Researcher: The target is an N-acetyltransferase from Alphaproteobacteria: MTTQTPTLEKNARLLLRPLDDCDIDALVAARTGVEANRYTGWENPDTEGWARDVVLEMKTKKPGEQGPSGGWYQYAIVDRPTGKTAGDIGVGFGVPGPHQAEIGYRLLDEFQGRGMAGEAVGIMVDHLFGDHGLHRLVATIAAPNRASSRLVEALGFRREGIFRKSFLCYGEWLDDHYYALLEEEWRNRPGRR

The starting minibinder is: MLTESTMNPRQRRALAEMRLSERARTRLLEVMAEHDSWVDAVREVNALVAENDDGGEDGEVLREARRAARKLLFFRNFRADVAAS

Co-folded model of the target and the binder:
Amino acid sequence: MTTQTPTLEKNARLLLRPLDDCDIDALVAARTGVEANRYTGWENPDTEGWARDVVLEMKTKKPGEQGPSGGWYQYAIVDRPTGKTAGDIGVGFGVPGPHQAEIGYRLLDEFQGRGMAGEAVGIMVDHLFGDHGLHRLVATIAAPNRASSRLVEALGFRREGIFRKSFLCYGEWLDDHYYALLEEEWRNRPGRR
Amino acid sequence: MLTESTMNPRQRRALAEMRLSERARTRLLEVMAEHDSWVDAVREVNALVAENDDGGEDGEVLREARRAARKLLFFRNFRADVAAS
């Protein structure tokens, strides 16, 4: 099995691929939209500089490789009908430990409300378990972010913890919810039909 | 003020994995010590690059410190997030 998938296509709607220069503006837009950032705590005076740094780094590494950003890797979410980058998925390989990964995702405001994030994360979950052979996936979600909680719960993630007032988000201390999914749970899910 | 001891585990891991040159690491820590927020630290290092990058080795030290500061700011708050679906 390859540890890198240049393009992941499950349907006519969207695809996941490595980041490229054409994605810089979308990375910035996803981090400046009001709805997309409600619970992220994103404050960056040079989001474009960050986006350029990320794209440059991702072009020189493969998913699962350790390097200057640890095991971090980032994919573009592409809306196939328009060809536009709709968002991104980040994967922290090796977090919290070996054979595990932490996932994070973002959609631009204009692509929200269409079920696209659930489809994209589902494709990535299938890839991480099926092609990378991981044992466990985790996601950290701010407690008031019910949309993200529902998304991962629909994919079979279970809430394993609540970290009280652990996340400073735009001046307010929020609880974090900690979600996990085991490969054996993913493999045996009835909803995979 | 920002120090290595105020970093979260993701930031500490990222700093270690970057394997910064000694000069870039020193410069990054100097900038951090002058600020209470990662946002302000990134602003300062951006200004240092804009004002002092001559394209040579000294400029590369500043660009290396800038990449590190941006990365540490990013890892301050990594999480799964959509606002609506």

How does it sit?

Modeller: The binder's fourth helix lays Phe74 against the target's Trp42, Trp50 and Trp72, and its tail follows the target's strands around Tyr105 and Thr140. Its first and third helices add flanking contacts. These structures, and every verdict on whether binding rises, falls or holds, come from computation rather than measurement.

Researcher: Each variant is built on the best design so far, the template. What about p.Phe74Leu, p.Phe75Asn, p.Phe78Leu and p.Arg79Lys? All three phenylalanines touch target Trp72, and Arg79 forms a salt bridge with target Asp176.

Modeller: Together they are predicted to diminish binding sharply. No reliable placement emerges. Removing three rings probably leaves the target's aromatic patch poorly covered, though no substitution is isolated.

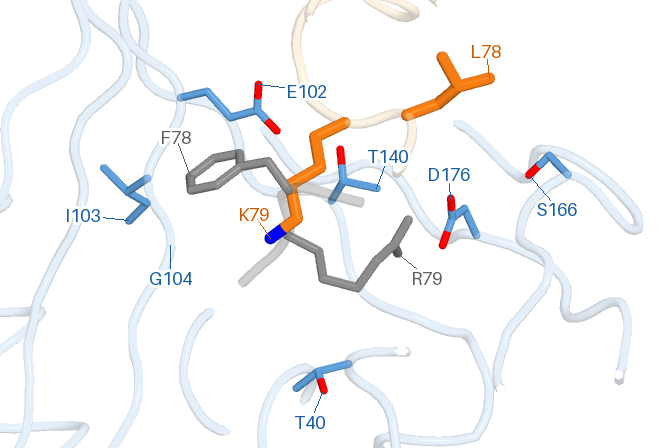
Binder p.Arg79Lys and p.Phe78Leu overlaid on the template's pose near target Glu102, Thr140 and Asp176, with old side chains gray, new ones orange and target residues blue. These views use one predicted model apiece and draw its polar contacts as dashes; the description keeps to bonds found in a majority of the models.

Researcher: And p.Glu17Phe, p.Phe74Tyr, p.Phe75Leu and p.Asp81Glu? Besides those two rings, this changes Glu17, against target Pro68 and Gly70, and Asp81, which hydrogen-bonds to target Thr40 and Asn145.

Modeller: A large loss of binding is predicted, and the binder's position is uncertain. A hydroxyl among the tryptophans or an overlong acid in the tail could each disturb a close fit.

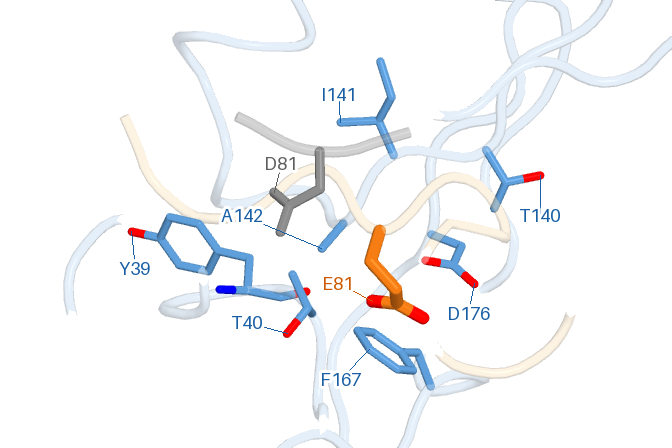
Binder p.Asp81Glu overlaid on the template's pose, with target Tyr39, Thr40 and Thr140.

Researcher: Take p.Glu17Lys with p.Arg79Tyr. Glu17 lies in the first helix, while Arg79, in the tail, rests against target Thr140 and Phe167 as well as pairing with Asp176.

Modeller: This pair is predicted to diminish binding greatly, leaving no dependable arrangement. Tyrosine cannot offer the target's aspartate a positive charge, which may explain it, although position 17 also changes.

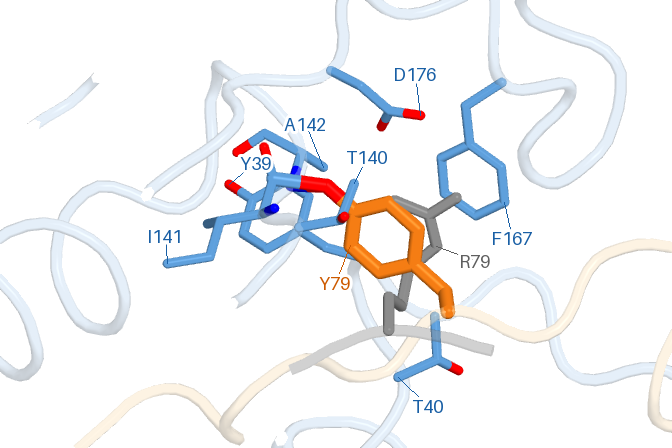
Binder p.Arg79Tyr, with target Thr140, Phe167 and Asp176.

Researcher: What of p.Arg13Gln and p.Arg67Glu? Arg13 hydrogen-bonds to the backbone of target Gly94, and Arg67, in the fourth helix, touches target Asp53.

Modeller: Predicted binding falls steeply, and the model cannot settle on a complex. Two positive charges go and an acid arrives near the target's Asp53, so repulsion is plausible.

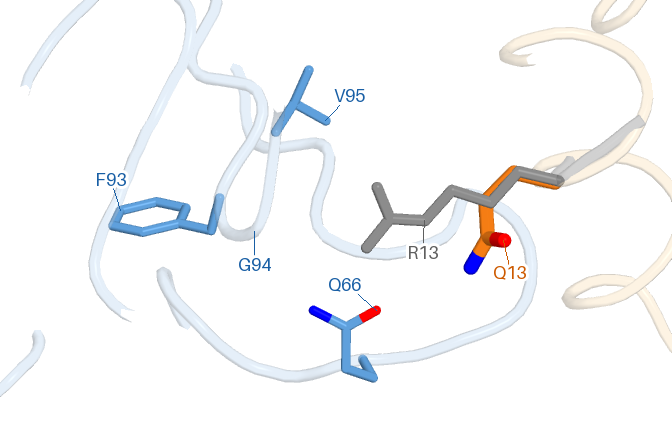
Binder p.Arg13Gln overlaid on the template's pose, with target Gly94 and Val95.

Researcher: How about p.Arg10Lys and p.Lys71Ile? Arg10 pairs with target Glu102, while Lys71 pairs with target Glu57 and hydrogen-bonds to Ser69.

Modeller: They are predicted to boost binding, and this variant becomes the template. Lys10 keeps the salt bridge. Ile71 gives up its polar bonds and nestles against target Pro68 and Ser69, and binder Arg67 also reaches Pro68, though the tail loses some contacts. A nonpolar side chain may suit that proline-bearing loop, but the credit belongs to the pair.

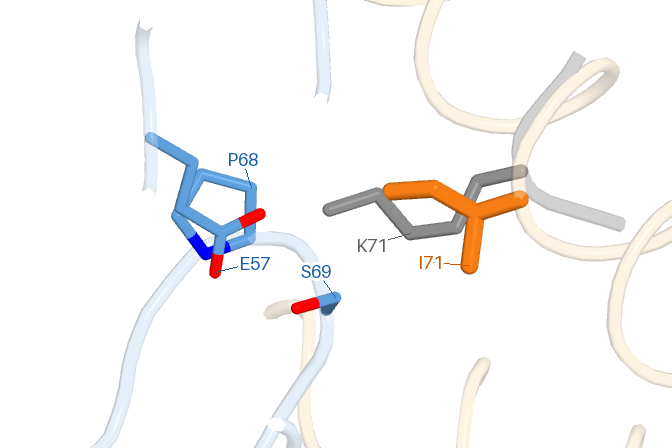
Binder p.Lys71Ile, with target Glu57, Pro68 and Ser69.

Researcher: On that template, consider p.Glu17Arg and p.Leu73Phe. Glu17 touches target Gly70, and Leu73 touches target Asn44.

Modeller: These are predicted to diminish binding markedly. Arg17 hydrogen-bonds to the backbone of target Phe93, and Phe73 spreads across target Glu43, Asn44 and Pro45, but binder Asn77 leaves target Phe167. The added bulk may nudge the helix, though the contacts hardly explain so large a drop.

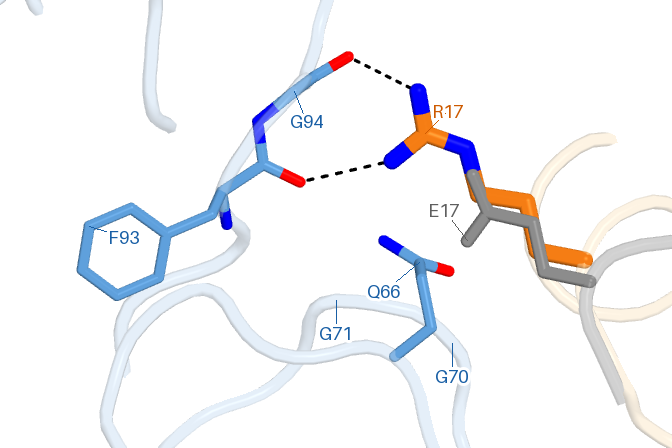
Binder p.Glu17Arg, with target Gly70, Phe93 and Gly94.

Researcher: And p.Phe75Met with p.Arg79Leu? Those residues meet the target's Trp72 and Asp176, respectively.

Modeller: The prediction is much weaker binding, with no trustworthy placement. Methionine stays nonpolar but lacks a flat ring, and leucine cannot form the salt bridge. Either could matter.

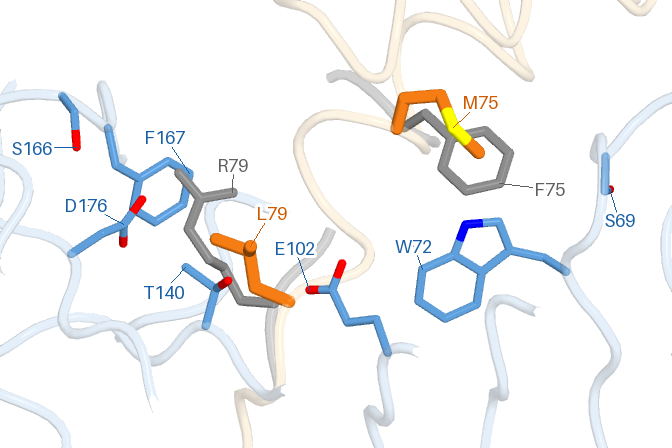
Binder p.Arg79Leu and p.Phe75Met, with target Trp72, Phe167 and Asp176.

Researcher: What do p.Glu17Phe and p.Arg79Phe do? They put rings where the binder meets target Gly70, and target Phe167 and Asp176.

Modeller: They are predicted to diminish binding severely, and the complex is unresolved. A ring might stack with the target's Phe167, but it would leave Asp176 without this partner, as tyrosine and leucine would.

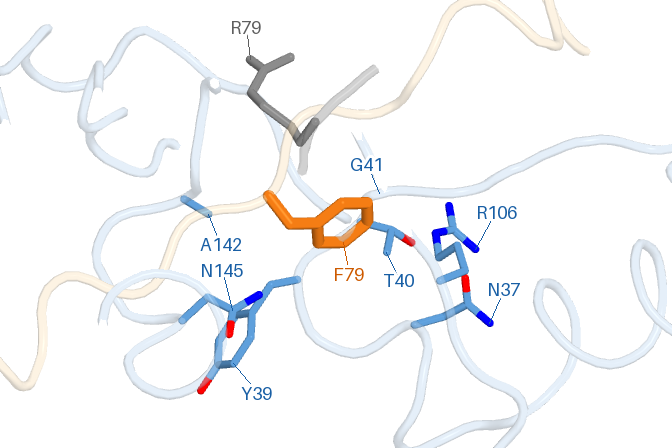
Binder p.Arg79Phe overlaid on the template's pose, with target Tyr39, Thr40 and Asn145.

Researcher: Consider p.Arg13Ala, p.Asp36Gly, p.Asn46Ser and p.Arg76His. In the template, Arg13 bonds to target Gly94, Asn46 to target Asp46 and Arg76 to target Glu43, while Asp36 has no lasting target contact.

Modeller: Binding is expected to drop substantially. Ser46 only grazes the target's Asp46, and the other three make no consistent contact. Binder Arg67 and Ile71 also slip from target Pro68 and Ser69. Shortening several polar side chains at once probably loosens the interface's rim.

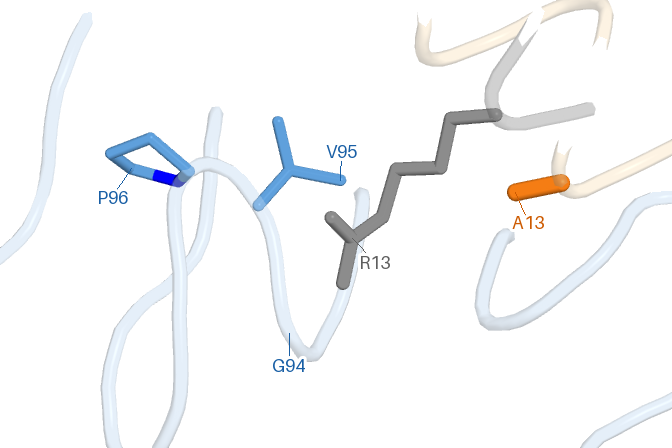
Binder p.Arg13Ala, with target Gly94, Val95 and Pro96.

Researcher: In the tail, what about p.Ala80Val and p.Ser85Gly? Ala80 sits against target Tyr105 and shares a backbone hydrogen bond with Thr140. Ser85 shares one with target Gly115.

Modeller: That variant is predicted to diminish binding considerably. Val80 keeps the Thr140 bond but lies against target Gly104 and Ala139 instead of Tyr105, and Gly85 merely brushes target Ala147. Binder Phe75 loses target Trp72. Valine's branching may crowd the site, or glycine may slacken the tail.

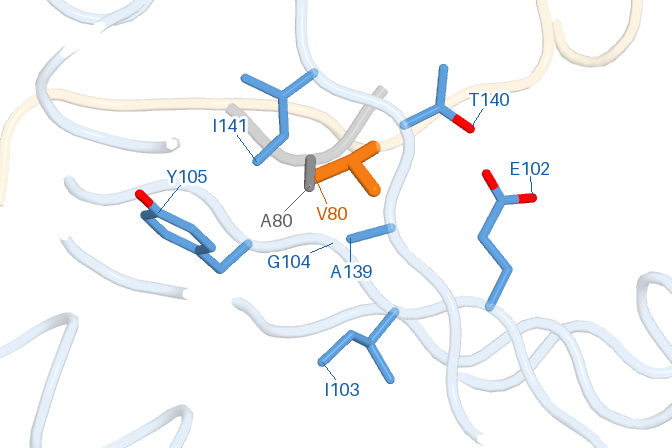
Binder p.Ala80Val, with target Gly104, Tyr105, Ala139 and Thr140.

Researcher: And p.Glu17Arg, p.Asp40Glu, p.Phe78Arg and p.Ala83Leu? Glu17 touches target Gly70, Phe78 lies against target Trp72 and Glu102 through Gly104, and Ala83 meets target Glu35. Asp40 has no regular partner on the target.

Modeller: Computed binding is far weaker, with no convincing arrangement. Arginine at 78 puts a charge where a ring covered tryptophan and isoleucine, a plausible culprit among several.

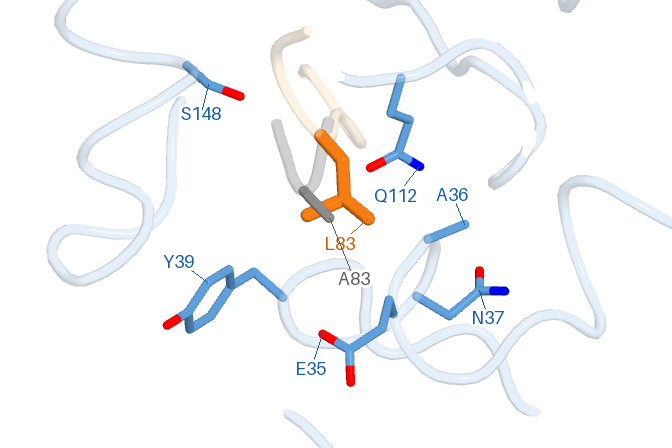
Binder p.Ala83Leu, with target Glu35, Ala36 and Gln112.

Researcher: How does p.Phe74Leu fare with p.Ala80Ile? Phe74 contacts the target's three tryptophans, and Ala80 its Tyr105.

Modeller: The combination is predicted to diminish binding heavily, and the binder finds no clear seat. Leucine may underfill one site while isoleucine overfills the other, echoing valine at 80.

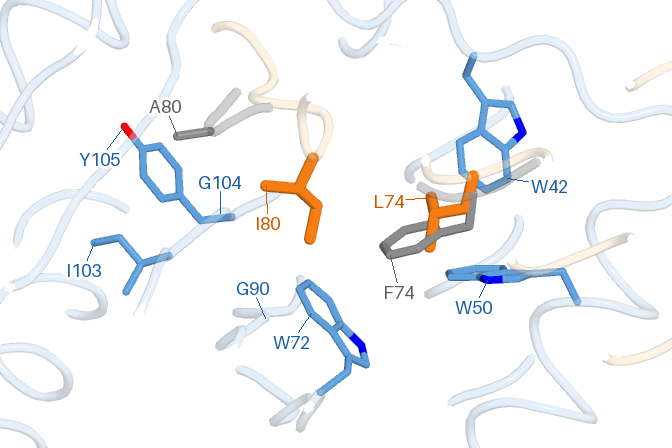
Binder p.Ala80Ile and p.Phe74Leu overlaid on the template's pose, with target Trp42, Trp50, Trp72 and Tyr105.

Researcher: What about p.Arg70Gln, p.Arg79Lys, p.Val82Thr and p.Ala84Gln? On the target, Arg70 bridges Asp46 and Asp53, Arg79 pairs with Asp176, Val82 touches Tyr105 and Arg106, and Ala84 bonds to Gln112.

Modeller: They are predicted to diminish binding, though less drastically. The binder shifts. Gln70 hydrogen-bonds to target Asn44 and the Asp46 backbone, Thr82 moves to target Gly104, and Gln84 makes only glancing contacts. Lys79 keeps its salt bridge, so losing both of Arg70's, or displacing the tail, seems a likelier cause.

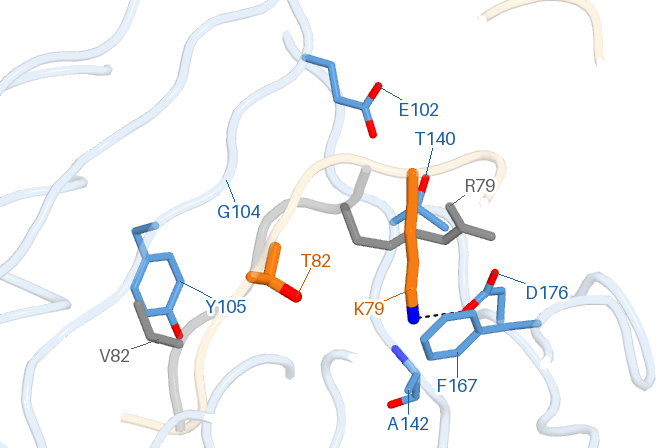
Binder p.Val82Thr and p.Arg79Lys, with the template overlaid on the variant's pose near target Gly104, Tyr105 and Asp176.

Researcher: Take p.Glu17Lys, p.Val31Ile, p.Asp36Gly and p.Glu44Arg. Only Glu17 steadily touches the target, at Gly70.

Modeller: This set is predicted to boost binding, so it is the new template. Lys17 skims target Gln66, Gly70, Gly94 and Val95, and the others stay off the interface. Binder Lys10 gains a hydrogen bond to target Thr140 and binder Arg19 reaches target Gly67, while Arg13's bond to Gly94 and Ile71's contact with Pro68 go. Removing three acids and adding two bases may suit the target's acidic surface. The earlier losses involving Lys17 or Gly36 may therefore reflect their companion substitutions.

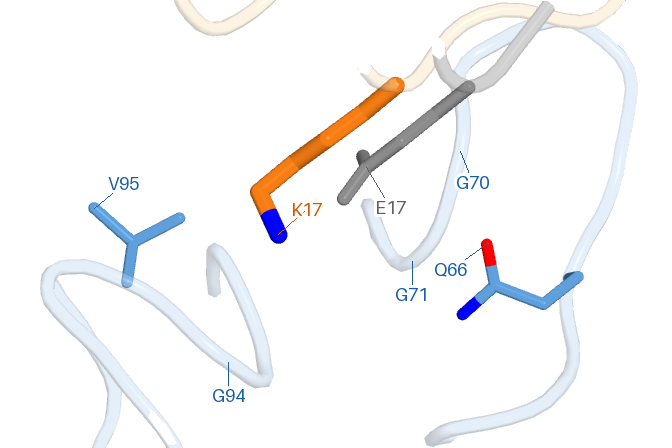
Binder p.Glu17Lys, with target Gln66, Gly70, Gly94 and Val95.

Researcher: And p.Ile71Arg with p.Phe78His? Ile71 now touches target Ser69, and Phe78 still covers target Trp72 and Ile103.

Modeller: A large decline in binding is predicted, with no credible placement. The starting design accommodates a positive charge at 71, so the smaller, more polar histidine ring is the stronger suspect, though it is not tested alone.

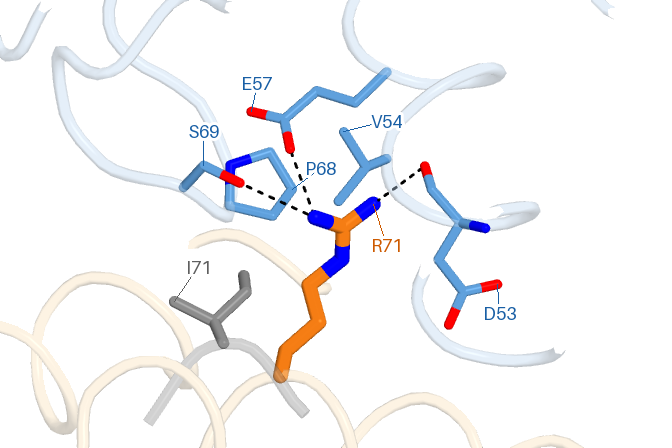
Binder p.Ile71Arg, with target Glu57, Pro68 and Ser69.

Researcher: Which design is best overall?

Modeller: The one carrying p.Arg10Lys, p.Glu17Lys, p.Val31Ile, p.Asp36Gly, p.Glu44Arg and p.Lys71Ile. It is predicted to bind far better than the start, with a confidently modelled interface: MLTESTMNPKQRRALAKMRLSERARTRLLEIMAEHGSWVDAVRRVNALVAENDDGGEDGEVLREARRAARILLFFRNFRADVAAS

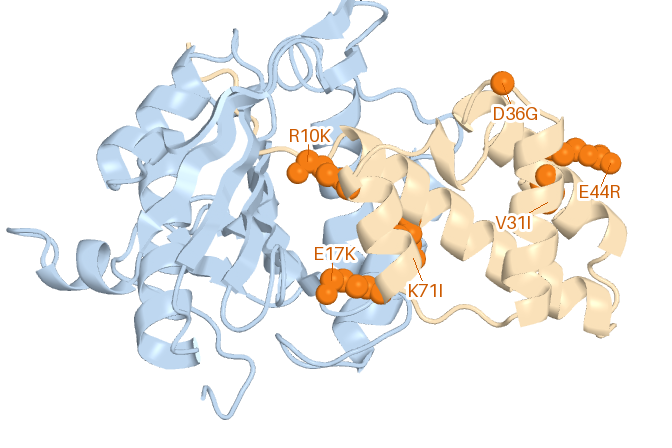
The final complex, with the target pale blue, the binder pale orange and side chains that differ from the start as orange spheres.

Researcher: So what does this target want from a binder?

Modeller: The predictions favor phenylalanines at binder positions 74, 75 and 78, covering the target's tryptophans. They favor positive side chains at 10, 70 and 79, facing target Glu102, Asp46 and Asp53, and Asp176, respectively. In the tail, they favor a small Ala80, with Asp81 and Val82 beside target Tyr105. The gains come around this core, with isoleucine at 71 and a less acidic binder surface. Avoid replacing the rings, removing the charge at 79, enlarging 80, putting an acid at 67 or trimming several polar rim contacts together. Since every variant combines substitutions, each single-position preference remains an inference.